Client: The target is a DUF2750 domain-containing protein from Alteromonadaceae: MTNKNDVIAQSDPQSRYLFFMQSAVDHQEIWILNDSDGCVMFNTDDEDCVPVWPSQEHAQAWAVDEWQDCEAKSIELKVWLERWTRGLEGDELAVVVFPNIEQEGYVMDPEELDAALRKKMNKQQSR

The starting nanobody is: QVQLQESGGGLVQAGGSLRLSCAAAGRTSSTYRMGWFRQAPGKEREFVGTMTRYSGRTYYADSVKGRFIISRDNAKNTVYLQMNSLKPEDTAVYYCAANRFFYDDPEENYYWGQGTQVTVSS

Folding the sequences together gives this model.
């Protein structure tokens, strides 16, 4: 986190989770951080977790220190649901949603996040 | 880019043991996970096992579980595959792999070592 005026990035985990869910469905994308060698992972709750963010700016703020050579990358929500969920599950990875500066956030199994995203999408599409 | 160097393959009698090593050369990175695959002649490459980046938890294919042990030396950026109670069915080229987690591009998901032959004679 690099902007002290970024109210949502400094909010509690549930607020960040809800913001992420809305943003992912609204923009049809999920942001990760990567370099040429792979996708950034955090150690959260003694698990290997892939952090996800609602925007390029939120993800890119993490490209410091050991991740200084990394860049934010958007994943289309459709591609996430079709490929990333099962890939992460098969690799025994969890997801940490919109982590704060202490690398804390909701830790979810990929299937849990997938189900939540699909439920959010269905509500918006069923108007 | 990470480069992978395997060693330790060879010929061993059934029931014997062998230890493979894989050194990762290039910059140290927190963005990939090391693992092992193998490919027997005429078969598809198959997963053998992996170790998580931070917790060090290990996961194995059912066919090797209880016989193969993955360990690592972080100072040397090296992972090991200790293969015990070897069977003729374990005969294959063994590959070290770096999983990059690029699921939107399956062809770019892994960096691969050159492979090392393990032959288990009956």
């Amino acid at each position: 986190m690099t902007n002290k005026n970024d109210v949502i990035a400094q909010s509690d985990p549930q607020s960040r989770y809800l913001f992420f869910m809305q943003s992912a469905v609204d923009h049809q994308e999920i942001w990760i951080l990567n370099d040429s060698d792979g996708c950034v992972m955090f150690n959260t709750d003694d698990e290997d977790c892939v952090p996800v963010w609602p925007s390029q700016e939120h993800a890119q703020a993490w490209a410091v220190d050991e991740w200084q050579d990394c860049e934010a990358k958007s994943i289309e929500l459709k591609v996430w649901l079709e490929r990333w969920t099962r890939g992460l599950e098969g690799d025994e990875l969890a997801v940490v949603v919109f982590p704060n500066i202490e690398q804390e956030g909701y830790v979810m199994d990929p299937e849990e996040l997938d189900a939540a995203l699909r439920k959010k999408m269905n509500k918006q599409q069923s108007r | 880019q990470v480069q992978l160097q395997e060693s330790g393959g060879g010929l061993v009698q059934a029931g014997g043991s062998l230890r493979l090593s894989c050194a990762a050369a290039g910059r140290t990175s927190s963005t990939y996970r090391m693992g092992w695959f193998r490919q027997a002649p005429g078969k598809e490459r198959e997963f053998v096992g992996t170790m998580t980046r931070y917790s060090g938890r290990t996961y194995y294919a059912d066919s090797v579980k209880g016989r193969f042990i993955i360990s690592r030396d972080n100072a040397k950026n090296t992972v090991y595959l200790q293969m015990n109670s070897l069977k003729p069915e374990d005969t294959a080229v063994y590959y070290c792999a770096a999983n990059r987690f690029f699921y939107d591009d399956p062809e770019e998901n892994y960096y691969w070592g050159q492979g090392t032959q393990v032959t288990v004679s009956s």

Consultant: Every structure and outcome here is computed, with a predicted interface score standing in for experimental measurement.

Client: Numbering each chain sequentially, the first candidate edits the binder with T to L at position 52, R to G at 100, F to Y at 102 and N to Y at 109. How does it fare?

Consultant: It is far inferior by the score. Originally, binder R100 hydrogen-bonds to the backbone of target S36 and C39, and F102 rests against target N34 and G38; the other two make little contact. The candidate cannot be placed reliably, and no single edit can be blamed.

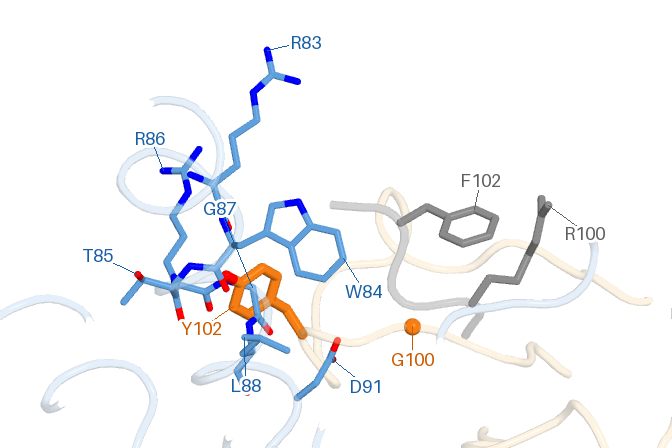
F to Y at 102 and R to G at 100 are overlaid on the baseline pose with target R83, W84 and D91 (old side chains gray, new orange, target blue). Only one of the repeated predictions is pictured each time, with dashes for its possible hydrogen bonds; the discussion ignores those that don't recur across predictions.

Client: What about T to D at position 31?

Consultant: The calculation strongly disfavors it. In CDR1, T31 hydrogen-bonds to target D35 and nestles against G38, C39 and V40. Aspartate probably brings charge repulsion into this snug, acidic site, and no dependable pose emerges.

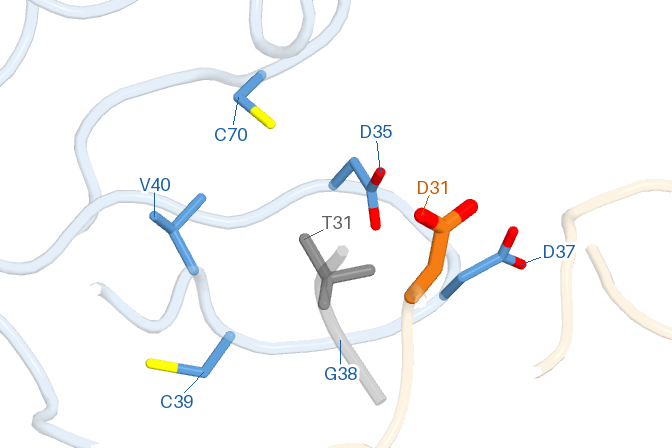
T to D at 31 is overlaid on the baseline pose with target D35, G38, C39 and V40.

Client: And Y to G at position 54?

Consultant: That is predicted to destabilize the complex greatly. This CDR2 tyrosine lies across target M41, F42 and N43 and hydrogen-bonds to the M41 backbone. Glycine removes the whole side chain, which may explain why the binder's placement becomes uncertain.

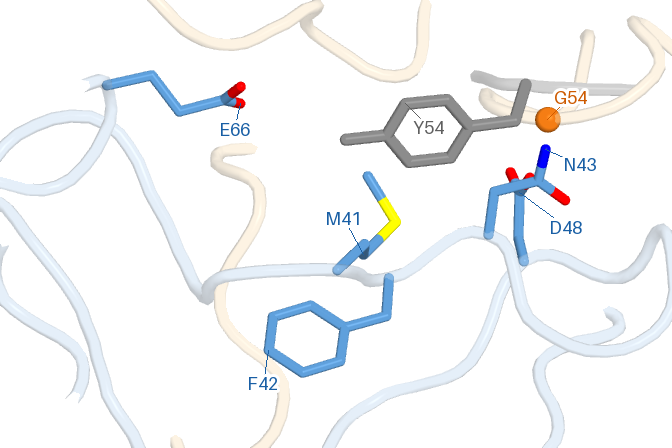
Y to G at 54 is overlaid on the baseline pose with target M41, F42 and N43.

Client: Next door, R to N at position 53?

Consultant: It is predicted to be beneficial and becomes the baseline. Both residues contact target M41 and bond through their backbone to target D48. Binder F102 gains contact with target C39, but the local contacts don't explain the improvement.

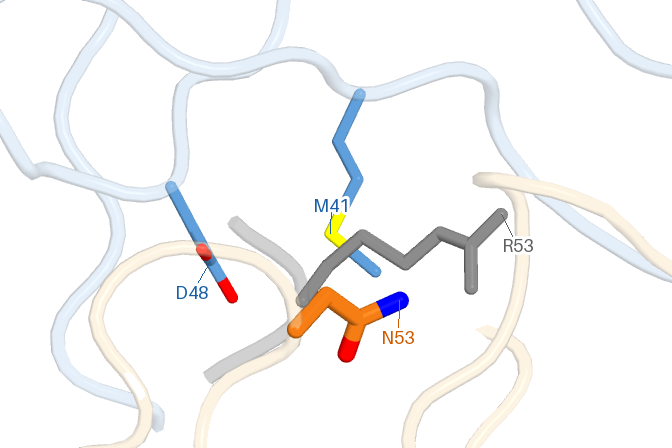
R to N at 53 is shown with target M41 and D48.

Client: How does R to K at position 33 compare?

Consultant: By the score, it is much inferior. In CDR1, R33 forms a salt bridge with target D48 and hydrogen-bonds to the backbone of target D91. Lysine keeps the charge but yields no trustworthy pose, suggesting that arginine's reach and branched hydrogen-bonding tip matter.

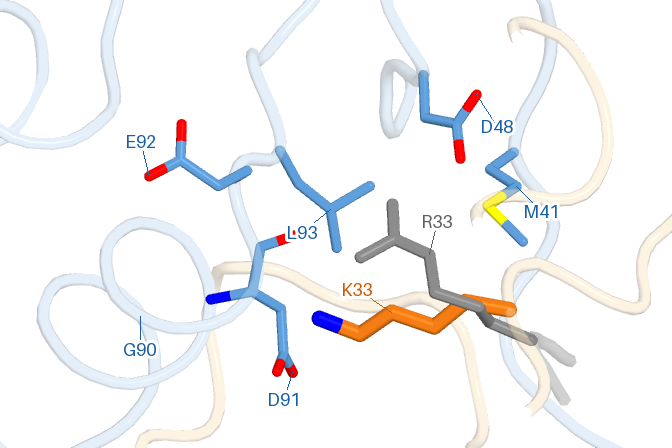
R to K at 33 is overlaid on the baseline pose with target D48 and D91.

Client: What does R to Y at position 100 do?

Consultant: It is predicted to be highly deleterious. R100, in CDR3, follows a target loop, bonding to the backbone of S36, D37 and C39. With tyrosine the arrangement is unresolved; perhaps a rigid ring fits poorly so close to that loop.

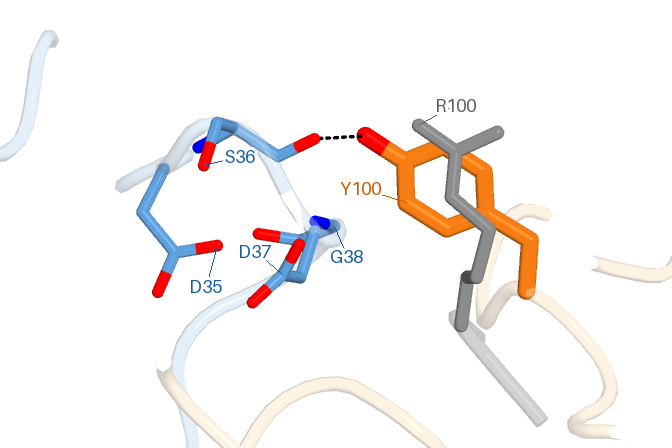
R to Y at 100 is shown with target S36, D37 and G38.

Client: And Y to H at position 111?

Consultant: This is heavily disfavored by the calculation. Y111, late in CDR3, hydrogen-bonds to the backbone of target S36 and leans on D37. Histidine only grazes them, probably because it is too short to replace the tyrosine hydroxyl.

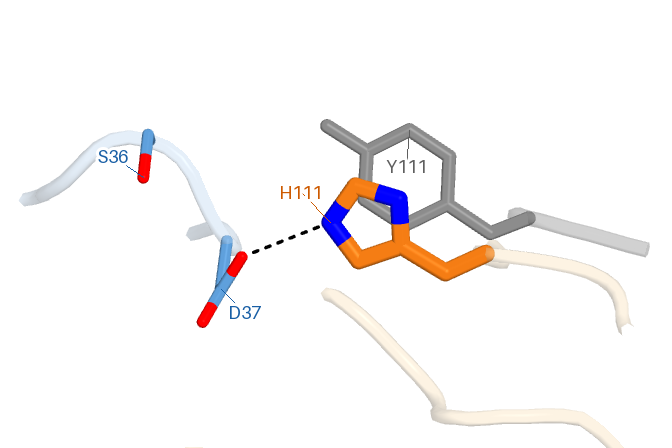
Y to H at 111 is shown with target S36 and D37.

Client: Suppose a candidate combines S to E at position 29, T to G at 31, F to H at 102 and Y to R at 103?

Consultant: A large destabilization of the complex is predicted. In the baseline, binder S29 and T31 hydrogen-bond to target D35, F102 covers target N34, G38 and C39, and Y103 sits among target R83, W84, G87, L88 and D91. The candidate has no settled placement. Lost packing and an acid near D35 are plausible causes, but cannot be separated.

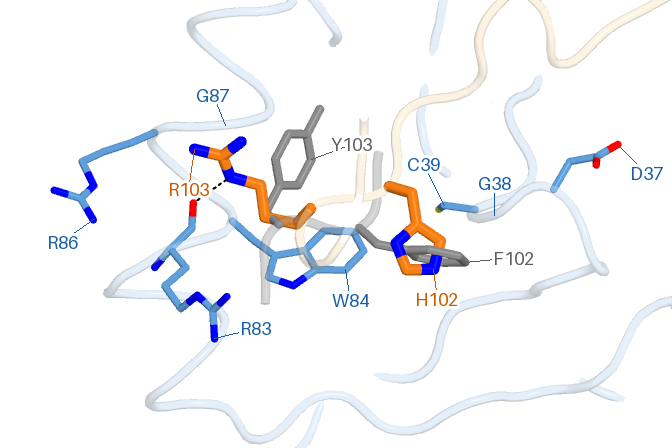
Y to R at 103 and F to H at 102 are shown with target G38, C39, R83 and W84.

Client: What about S to P at position 30, R to K at 57, N to R at 99 and R to G at 100?

Consultant: That candidate is far superior by the score and becomes the baseline, retaining N53. Binder R99 makes a salt bridge with target D91, where asparagine made a hydrogen bond. K57 pairs with target E92, whereas arginine only brushed target D46. P30, like the serine, makes little contact, and G100 gives up arginine's hydrogen bonds.

Elsewhere, binder R27 gains a salt bridge to target D69 and S29 engages target E66 and W67, while R33 loses its bridge to target D48 and F102 its contact with target C39. Better charge pairing may outweigh the losses, though no edit earns the credit alone.

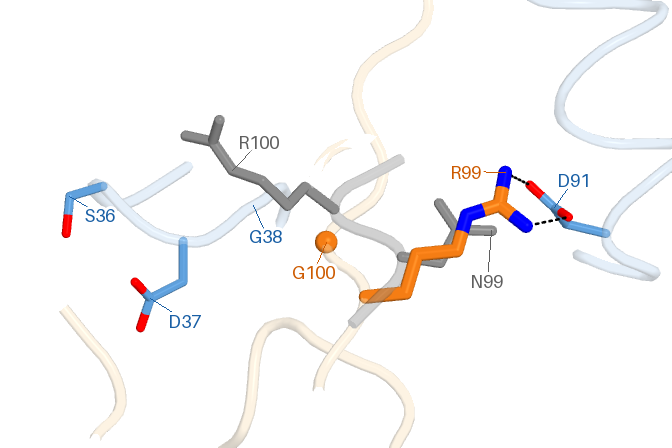
R to G at 100 and N to R at 99 are shown with target D37, G38 and D91.

Client: How about P to Q at position 30, N to G at 53, Y to G at 54 and Y to R at 103?

Consultant: The calculation disfavors this by a wide margin. Binder N53 and Y54 normally hold target D48 through their backbones, while Y103 lies against a target helix and hydrogen-bonds to G87 and D91. No reliable pose remains, plausibly because two well-packed rings disappear and adjacent glycines loosen CDR2.

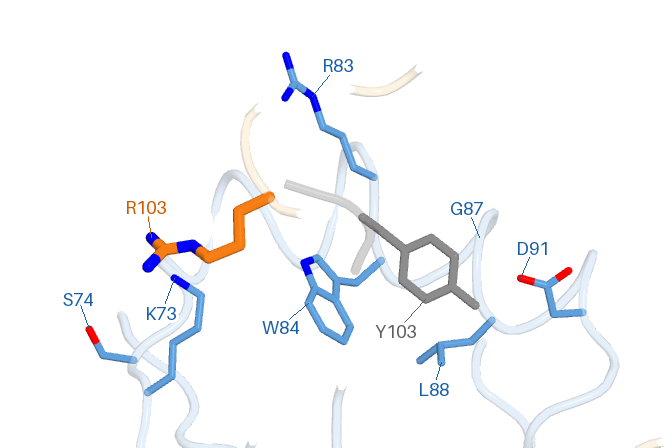
Y to R at 103 is overlaid on the baseline pose with target R83, W84, G87 and D91.

Client: And S to V at position 29, S to R at 55, G to N at 100 and D to I at 104?

Consultant: Together they are predicted to be severely deleterious. Binder S29 hydrogen-bonds to target E66, the S55 backbone to target D48, and D104 to target W84, alongside a salt bridge with K73. Valine and isoleucine cannot make those side-chain bonds, which may contribute, but the new geometry is too uncertain to read.

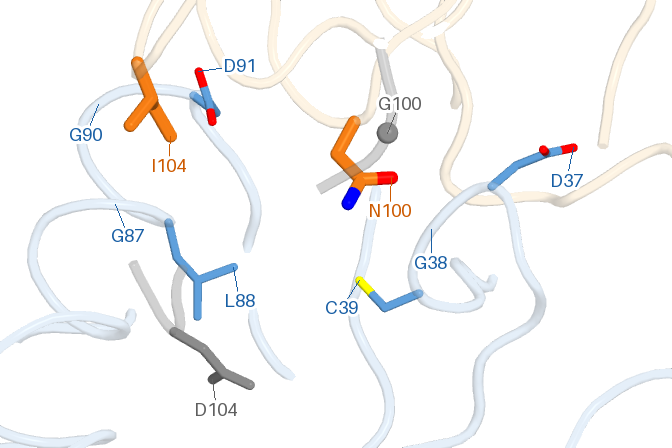
D to I at 104 and G to N at 100 are overlaid on the baseline pose with target D37, G38, G87 and D91.

Client: What follows from T to I at position 31, T to F at 52, Y to G at 54 and N to Y at 109?

Consultant: The result is greatly inferior by the score. The edits remove the binder's T31 hydroxyl that bonds to target D35, the Y54 ring, and the N109 amide that now reaches target D37's backbone. The binder's position is unclear. Glycine at 54 is a suspect, having been disfavored alone.

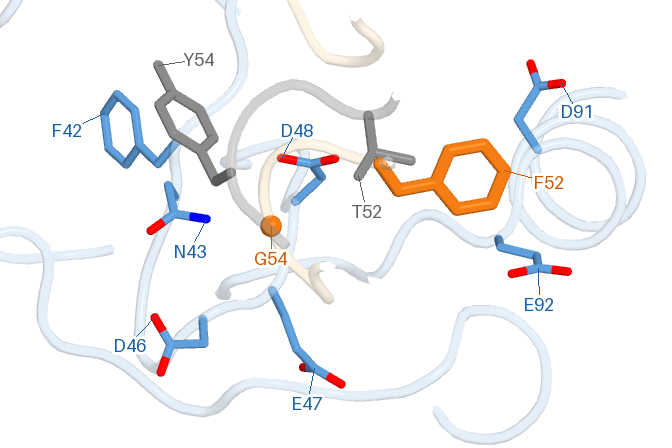
Y to G at 54 and T to F at 52 are shown with target F42, N43 and D48.

Client: How does S to T at position 29 fare with F to L at 101, Y to H at 103 and D to L at 104?

Consultant: That set is predicted to destabilize the complex sharply. Binder F101 fits against target M41, D91 and L93, with Y103 and D104 along the target helix. Shrinking two aromatic side chains and removing the partner of target K73 could explain why no convincing pose forms.

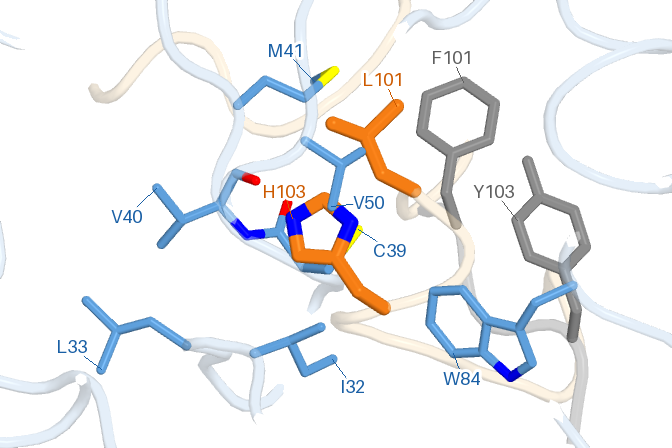
Y to H at 103 and F to L at 101 are overlaid on the baseline pose with target C39, M41 and W84.

Client: What about Y to E at position 59?

Consultant: It is strongly disfavored by the calculation. In CDR2, Y59 rests on target E92 and hydrogen-bonds to it. Glutamate keeps no consistent contact, probably because the acids repel. Binder N53 and Y54 also lose their bonds to target D48, while R33 trades its hydrogen bond to target D91 for a salt bridge.

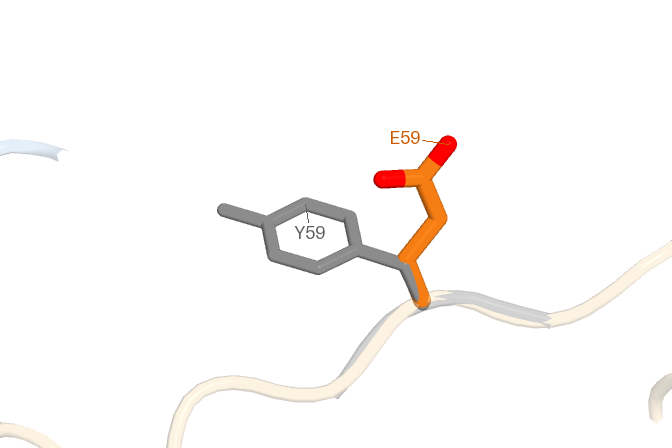
Y to E at 59 is shown with the baseline binder overlaid on the new pose and no target residue close enough to draw.

Client: And Y to N at position 32?

Consultant: The predicted effect is very deleterious. Y32, in CDR1, only skims target D37 and M41, yet asparagine leaves the binder without a dependable placement. Those light contacts don't explain so large an effect.

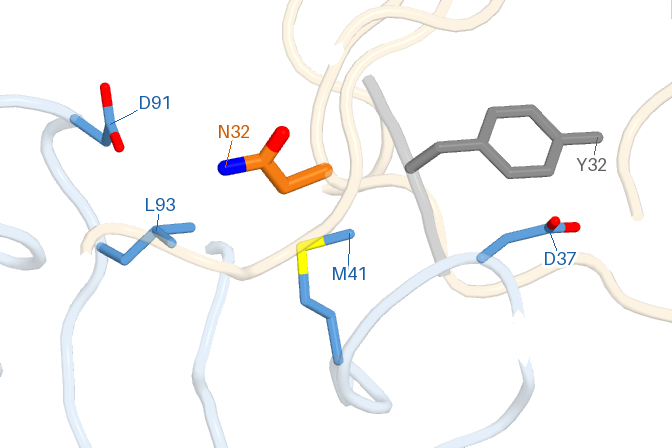
Y to N at 32 is overlaid on the baseline pose with target D37 and M41.

Client: Which design is best overall?

Consultant: The one carrying S to P at position 30, R to N at 53, R to K at 57, N to R at 99 and R to G at 100. It is far superior to the start by the score, with a confidently predicted interface.

Its sequence is: QVQLQESGGGLVQAGGSLRLSCAAAGRTSPTYRMGWFRQAPGKEREFVGTMTNYSGKTYYADSVKGRFIISRDNAKNTVYLQMNSLKPEDTAVYYCAARGFFYDDPEENYYWGQGTQVTVSS

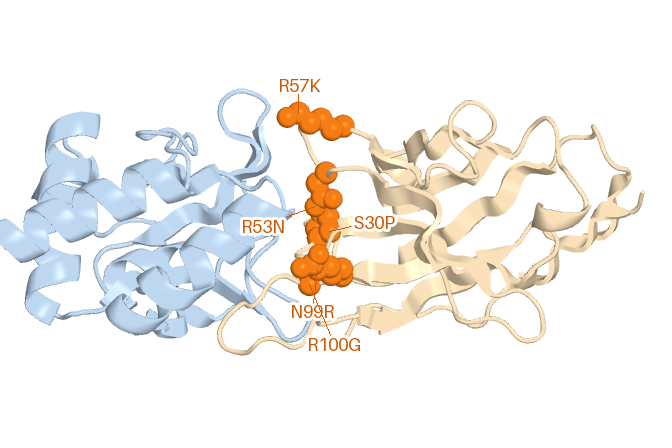
The final complex shows the target in pale blue, the binder in pale orange and the edited side chains as orange spheres.

Client: What does this target want from a binder?

Consultant: The predictions favor aromatic packing surrounded by well-placed polar groups. On the binder, that means Y54 against target M41 to N43, F101 against M41 and L93, and Y103 on the target helix, although the last two are only edited in combinations. Single edits support keeping binder T31 for target D35, Y59 for E92 and Y111 for S36, along with Y32 and R33.

The favored design also pairs binder K57, R99 and D104 with target E92, D91 and K73, respectively, and has asparagine at 53 and glycine at 100. The predictions argue against acids at binder positions 31 and 59, tyrosine at 100, lysine at 33, and smaller replacements for the interface tyrosines.